Designing a minibinder for the twitching motility protein PilT

The target is the twitching motility protein PilT from Eubacteriales, possibly a single domain of it.

Target sequence: MVNLLAGPKGSGKTQKMMELANEQVKACKGNLVFLKNSHRDTRGVGFDIRVVCMDDYPAINNADEYIGFLYGMYSSNLDLECVFIDGLMKHTGINLEDVPGFITRLKQLSAECGIDFYVSLSAEKDSLTGDAYEGCTFLN

Starting binder sequence: NLSSKIRGYAKELLEEVIIAKNLIKDENIKRGFRDLLNLMEDLYEKGEITDEEIEWLKKFVEYYRKKIDTPQANRVFDILEDMLEDVQ

Backbone model:
Amino acid sequence: MVNLLAGPKGSGKTQKMMELANEQVKACKGNLVFLKNSHRDTRGVGFDIRVVCMDDYPAINNADEYIGFLYGMYSSNLDLECVFIDGLMKHTGINLEDVPGFITRLKQLSAECGIDFYVSLSAEKDSLTGDAYEGCTFLN
Amino acid sequence: NLSSKIRGYAKELLEEVIIAKNLIKDENIKRGFRDLLNLMEDLYEKGEITDEEIEWLKKFVEYYRKKIDTPQANRVFDILEDMLEDVQ
Repeated sequence: MVNLLAGPKGSGKTQKMMELANEQVKACKGNLVFLKNSHRDTRGVGFDIRVVCMDDYPAINNADEYIGFLYGMYSSNLDLECVFIDGLMKHTGINLEDVPGFITRLKQLSAECGIDFYVSLSAEKDSLTGDAYEGCTFLN
Repeated sequence: NLSSKIRGYAKELLEEVIIAKNLIKDENIKRGFRDLLNLMEDLYEKGEITDEEIEWLKKFVEYYRKKIDTPQANRVFDILEDMLEDVQ
């Protein structure tokens, strides 16, 4: 399943994402990973949640490479059940125009590998239209 | 006063947390100490501590005392416990 939290910058998406991750880690039988851009402000993520900071991997600078990174994460840890992606649109080389293709590929990865994705998007919910978002759950 | 106490503890912890963190190889434990370092920087700057921050520090000590047992980490935990006694 791909779950989306859409809203303008400063709308509390990061706080909500952390709250959801802290709830899901209690129910998850496998591993949960929280992806952020930087190492700042990770205190809201529980101690038993693995945090990956994408700023540590500057060679990943487009949507396809980000998807490849996710496949690599799964292939090295087959117990991965849940992935939170915060700050996707702040990532170098990923803009609003890349999001439909990215979500489409997340849906494929979710179906193939049994991973539940939670993605925060700095965009108005009503602007996220088209086939890419079919089968996604909007959390707001 | 309380502000001077908080800044004093934060300054001491900044030094000790850096030492402990740099010796930690486990990235999950190192993240916890990095978060602690960032909080100590914030406390030193503002000279005050919230109830939410106190609760986070209590959980930090409870969780990480079970995960790491080095002299450097234990010194950090001991200072945190002293701080928590003084600010409550």

Every structure and outcome described here is computed, not measured.

The first design carries D35Q and Y63W. In the binder's second helix, D35 hydrogen-bonds to target T42 and lies against R43, while Y63, in the third helix, rests on target F47. Due to these mutations, the predicted interaction is undermined. No reliable pose emerges. Both side chains grow and may crowd the target, but their effects cannot be separated. The starting binder remains the working design.

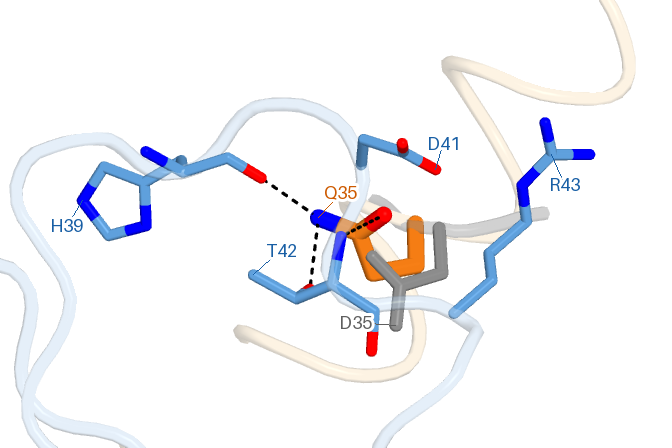
D35Q beside target H39, D41, T42 and R43, with the old side chain gray, the new one orange and target residues blue. In every panel, a dashed line is a polar contact in that particular model; only those that persist from model to model count as bonds in the text.

R34Y and L39V alter the second helix, where R34 hydrogen-bonds to target H39 and L39 leans on target R43. The prediction: a worse binder. Its placement is uncertain, though tyrosine may be unable to reproduce arginine's hydrogen bond, and valine offers less nonpolar surface than leucine.

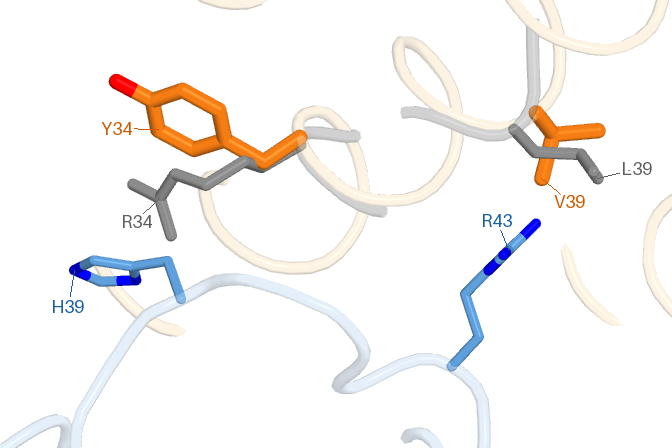
R34Y and L39V with target H39 and R43.

D35E lengthens the binder's partner for target T42, and E53H replaces a third-helix residue that only grazes target R43. Carrying both, the binder is predicted to interact more weakly than the working design. E35 still hydrogen-bonds to T42, now to its backbone as well, and H53 makes no lasting contact. Binder R31, however, loses its hydrogen bond to the backbone of target V45. The longer side chain at 35 may disturb its neighbor one helical turn away.

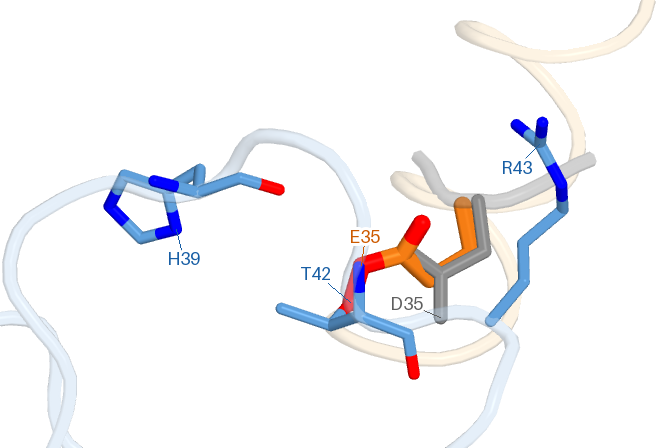
D35E with target H39, T42 and R43.

L39K and Y63Q put polar side chains in place of those lying against target R43 and F47, respectively. Introduced into the working design, they produce a large predicted loss in binding. The pose cannot be trusted, but lysine would plausibly repel R43, and glutamine has no ring to set against F47.

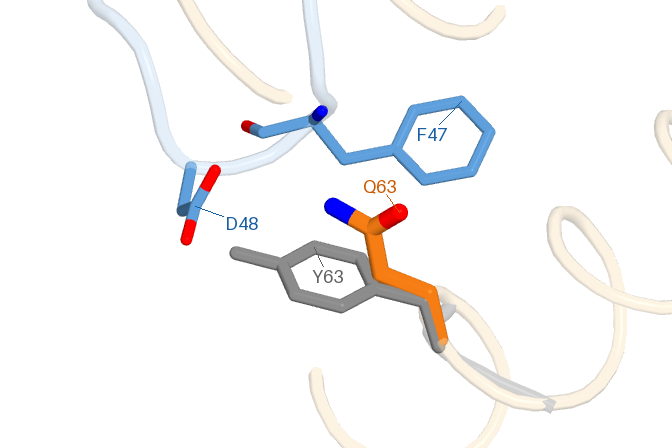
Y63Q with target F47 and D48, the variant laid onto the earlier design's pose.

N38F and K59R change two peripheral residues: N38 brushes target H39, and K59 brushes target F47. The pair is predicted to be favorable for binding and enters the working design. F38 lies against target H39 and R40, and binder E41 gains a salt bridge to R40, while R59 stays marginal. An aromatic face suits the flat groups of histidine and arginine, so F38 is the likelier contributor, although it is not tested alone.

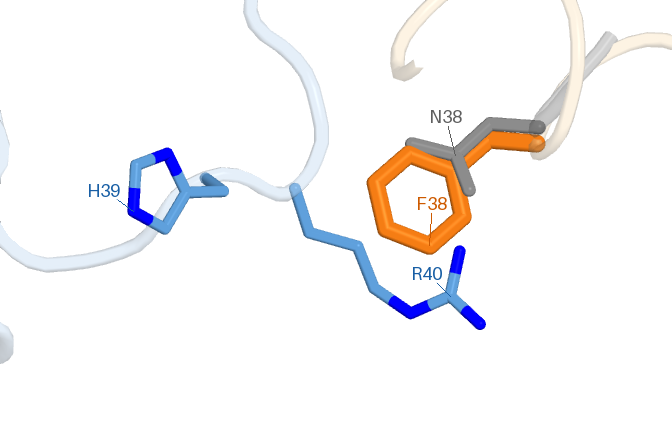
N38F with target H39 and R40.

The next design combines R34Y and D35L, at the residues that hydrogen-bond to target H39 and T42. Due to these mutations, the modelled interaction is severely undermined. Y34 has no steady partner, L35 touches T42 and R43 but cannot hydrogen-bond to them, and binder R31 loses the backbone of target V45. Nonpolar contact appears to be a poor substitute for hydrogen bonds on this polar loop.

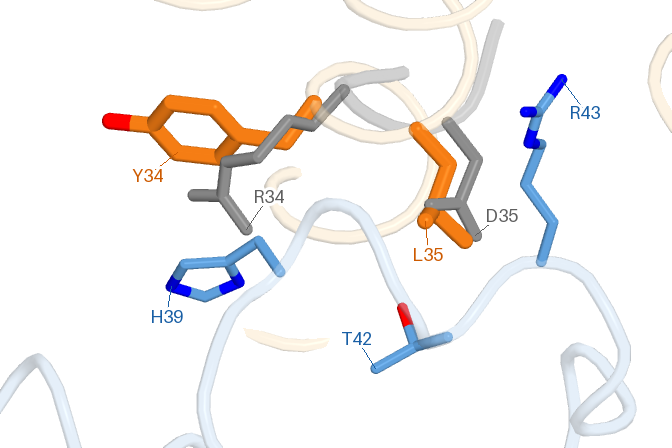
D35L and R34Y with target H39, T42 and R43.

F38Y and L39Y place tyrosines where F38 covers target H39 and R40 and L39 meets target R43. The expected result: a much worse binder. Both tyrosines settle against R43, so position 38 abandons its former partners, and binder W56 no longer rests on R43. The two rings may compete with the tryptophan for the same arginine.

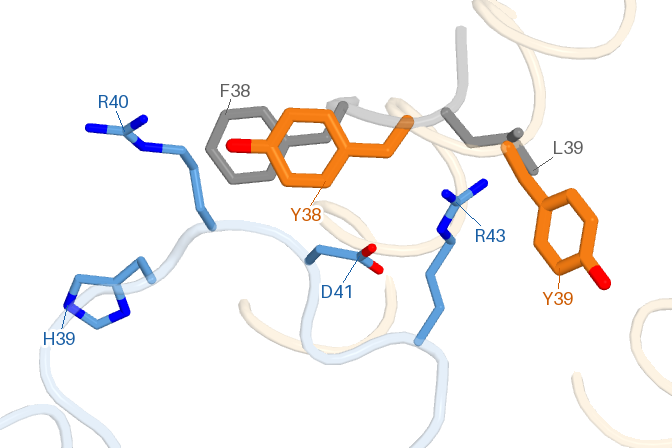
F38Y and L39Y with target H39, R40, D41 and R43.

N28A trims a residue that lightly touches target R50, and R34I replaces the hydrogen-bond partner of target H39. With both, the binder forms a predicted interaction far weaker than that of the working design. A28 makes no steady contact, and I34 touches H39 without bonding to it. The missing hydrogen bond is a likely cost, though the alanine may contribute.

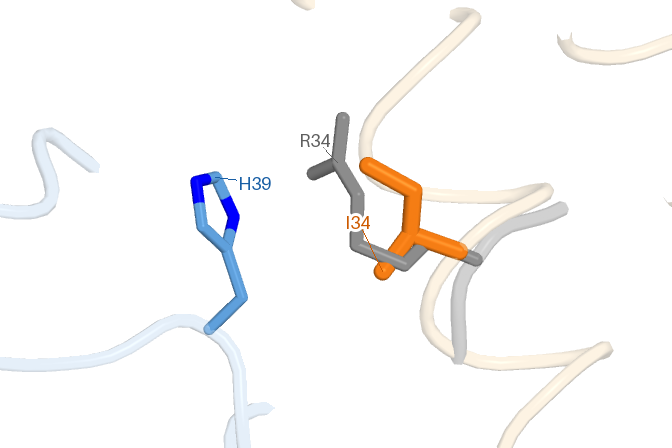
R34I with target H39.

D42E extends a second-helix residue that has no steady target contact, and Y64H changes a ring resting on target F47. Introduced into the working design, they produce a predicted gain in binding, and both are kept. E42 forms a salt bridge with target R43, H64 preserves the contact with F47, and binder N28 settles against target R50. Glutamate's extra methylene probably brings the charge within reach of R43, though the histidine may share the credit.

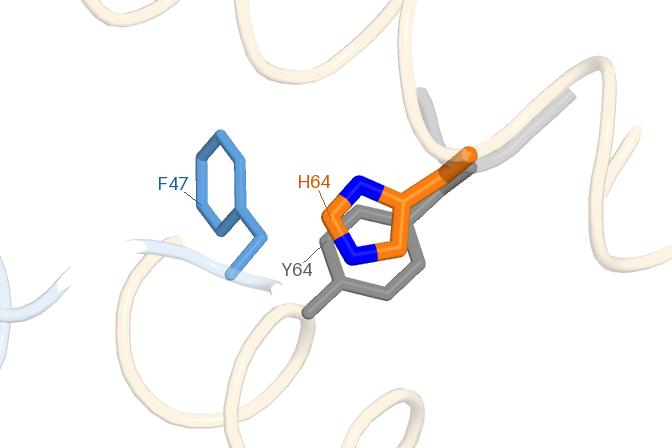
Y64H with target F47.

W56Y and F60M alter the third helix. Both original rings lie against target F47, and W56 also touches target R43 and hydrogen-bonds to its backbone. The pair is strongly unfavorable for predicted binding. Y56 and M60 keep the nonpolar contacts, but the hydrogen bond is gone. Elsewhere, binder R31 loses the backbone of target T42, and binder N28 and Y63 part from target R50 and D48, respectively. The original rings seem to set the register of the wider interface.

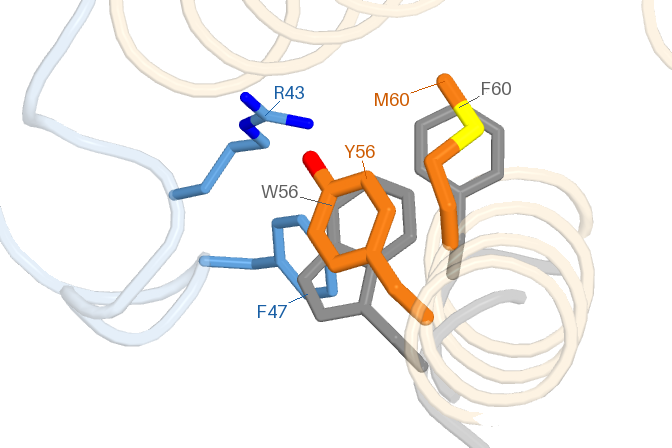
W56Y and F60M with target R43 and F47.

R34K and L39V are conservative mutations at the binder's contacts with target H39 and R43. Due to them, the computed interaction is greatly undermined. V39 still touches R43, but K34 hardly reaches H39, and the salt bridge from binder E41 to target R40 disappears. Positive charge alone seems insufficient at 34, where arginine's reach and flat guanidinium group may matter.

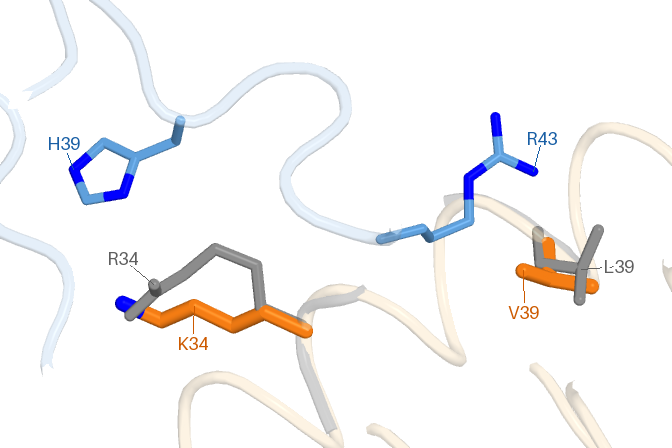
L39V and R34K with target H39 and R43.

S4G changes a first-helix residue with no steady target contact, and D35N neutralizes the side chain bonded to target T42. The prediction: a better binder, which becomes the working design. N35 keeps the hydrogen bond and the contact with target R43 but no longer lies against T42, and binder N28 loosens from target R50. The contacts do not explain the gain. Still, asparagine retains aspartate's length and polarity, whereas every design with a longer or nonpolar residue here fares worse.

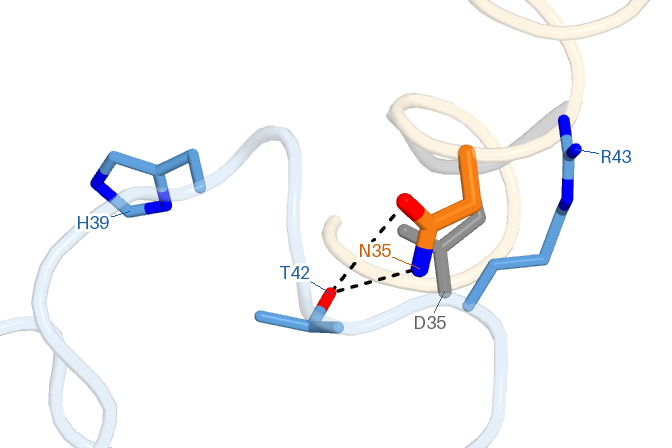
D35N with target H39, T42 and R43.

R31N is paired with R34K. Binder R31 hydrogen-bonds to the backbone of target T42, V45, G46 and I49 and lies against V51, while R34 bonds to target H39. Carrying these mutations, the binder is expected to interact far more weakly than the working design. N31 bonds only to T42, and K34 scarcely meets H39. Binder E41 and Y63 also lose target R40 and D48, respectively. Asparagine is probably too short, and has too few donors, to span the loop as arginine does.

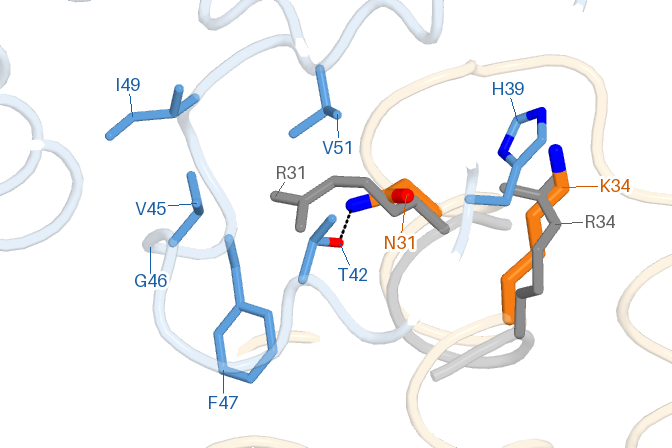
R31N and R34K with target H39, T42, V45, G46, I49 and V51.

R31E reverses the charge facing the target's loop backbone, and E42L removes the salt-bridge partner of target R43. Introduced into the working design, they produce a large loss in predicted binding. No dependable pose is found. Backbone carbonyls need hydrogen-bond donors, so a carboxylate would be expected to suit them poorly, and leucine cannot pair with arginine's charge.

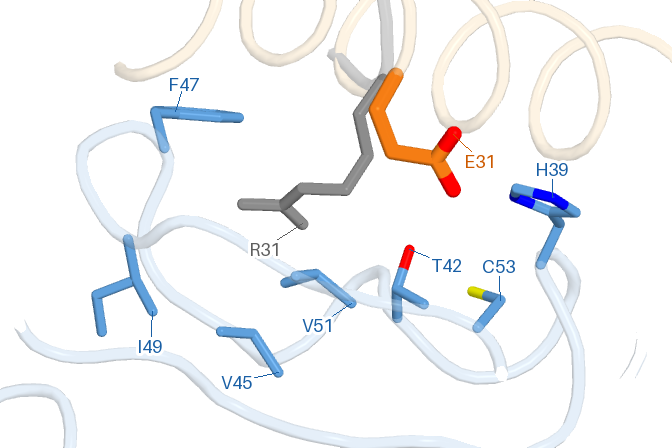
R31E with target T42, V45, F47, I49 and V51, the variant laid onto the earlier design's pose.

R31M and E42Q roughly preserve the length of the same two residues, which engage the target's loop backbone and R43, while removing their charges. The combination is predicted to be highly unfavorable for binding. The binder's placement is again unresolved. Size alone is apparently not enough, since methionine has no side-chain donor and glutamine cannot form a salt bridge.

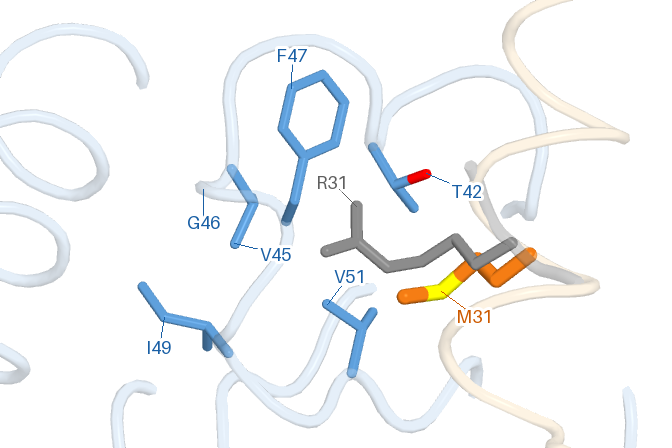
R31M with target T42, V45, G46, I49 and V51, the variant laid onto the earlier design's pose.

R31T shortens the loop-binding arginine, and E41Q neutralizes the partner of target R40. Due to these mutations, the predicted interaction is badly undermined. T31 retains only the contact with target V51, and Q41 just skims R40. Binder N35 gains contact with target T42, and binder Y63 hydrogen-bonds to target D48, but these additions seemingly cannot offset the lost backbone bonds and salt bridge.

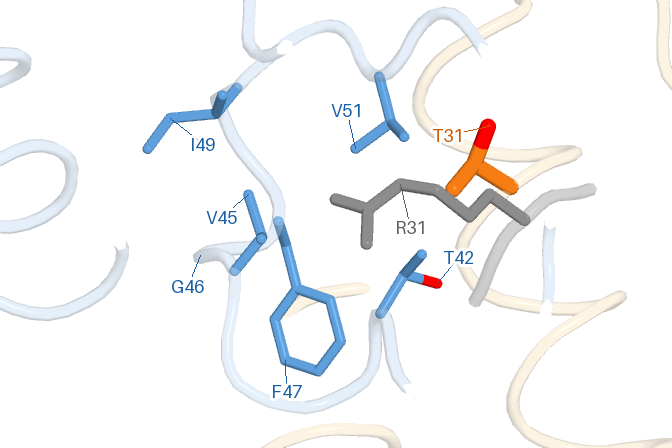
R31T with target T42, V45, G46, I49 and V51.

N28Q extends a residue that skirts target F47 through R50, and F38L replaces the ring on target H39 and R40. The modelled result: a much worse binder. Q28 lies against R50 and hydrogen-bonds to the backbone of target V51, and binder N35 meets target T42. L38, however, only grazes target D41 and R43, and binder E41 loses its salt bridge. Because that bridge first appears alongside F38, the ring may help hold R40 in place.

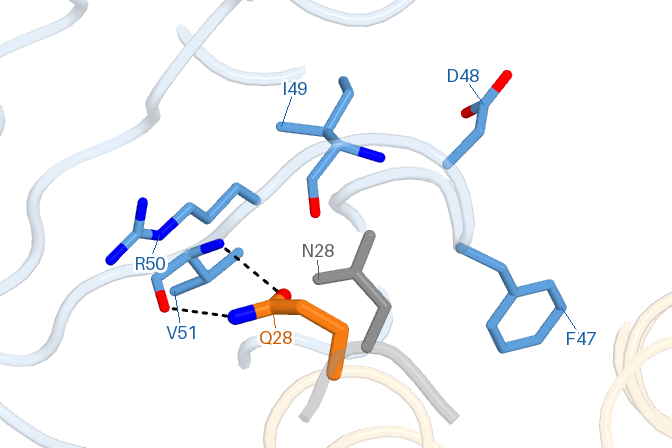
N28Q with target F47, D48, I49, R50 and V51.

E41Q and E42L together remove the acids paired with target R40 and R43. Carrying them, the binder forms a computed interaction far weaker than that of the working design. It adopts a different pose, with Q41 lacking a steady partner and L42 against target D56. The salt bridges probably help orient the helix as well as attract it.

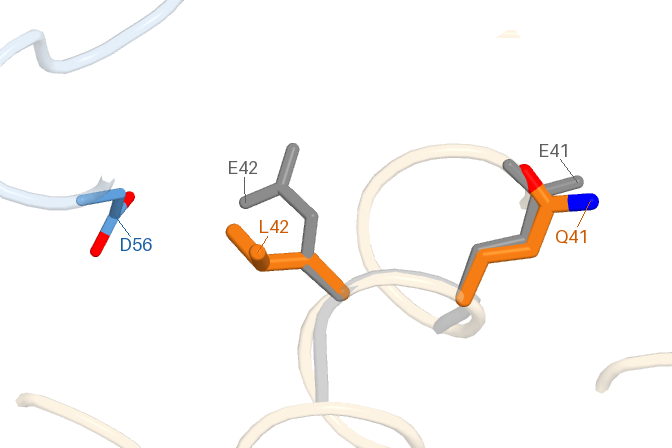
E42L and E41Q with target D56, the old binder laid onto the new pose.

N28I and R31V put branched nonpolar residues at the light contact near target R50 and at the arginine bonded to the loop backbone. Introduced into the working design, they produce a steep predicted loss in binding. I28 rests on target D48 and R50, V31 touches V51, and binder N35 meets target T42, but position 31 makes no hydrogen bonds. As with threonine, reaching V51 seems to replace little of what arginine supplies.

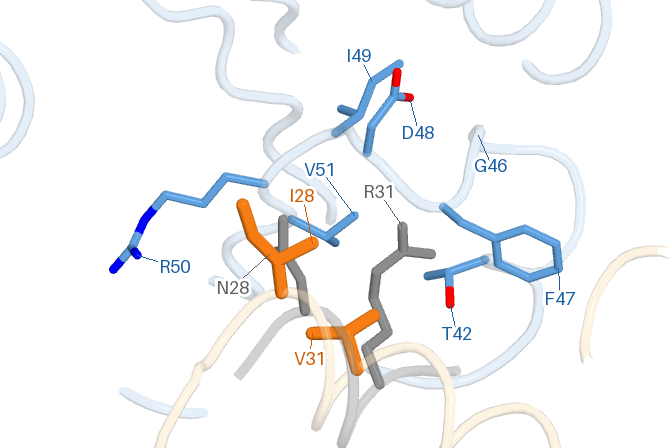
R31V and N28I with target T42, G46, D48, I49, R50 and V51.

The best design overall carries S4G, D35N, N38F, D42E, K59R and Y64H. It is predicted to bind far better than the starting binder, with a confidently modelled interface.

Final binder sequence: NLSGKIRGYAKELLEEVIIAKNLIKDENIKRGFRNLLFLMEELYEKGEITDEEIEWLKRFVEYHRKKIDTPQANRVFDILEDMLEDVQ

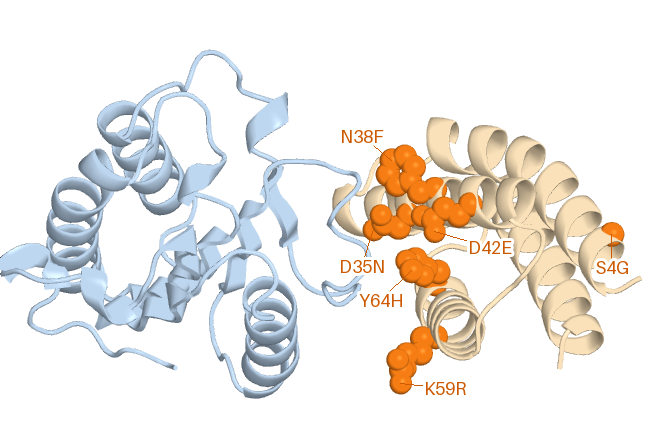
The whole final complex, with the target pale blue, the binder pale orange and the side chains that differ from the start as orange spheres.

The predictions favor a binder that engages the target's loop from H39 to I49 and the start of the following strand. On the second helix, they favor arginine at 31 to donate hydrogen bonds to the loop backbone, arginine at 34 for target H39, and a short polar residue at 35, preferably asparagine, for target T42. Phenylalanine at 38 covers target H39 and R40, leucine at 39 supports R43, and glutamates at 41 and 42 pair with R40 and R43. On the third helix, W56 bonds to the backbone of R43 and joins the rings of F60, Y63 and H64 around target F47.

The predictions disfavor replacing either arginine, even with lysine at 34, as well as lengthening residue 35, neutralizing the glutamates, crowding R43 with tyrosines or giving up the rings at 38, 56 and 60. Because the mutations come in pairs, these individual preferences remain inferences, but added nonpolar contact repeatedly fails to make up for lost hydrogen bonds and salt bridges.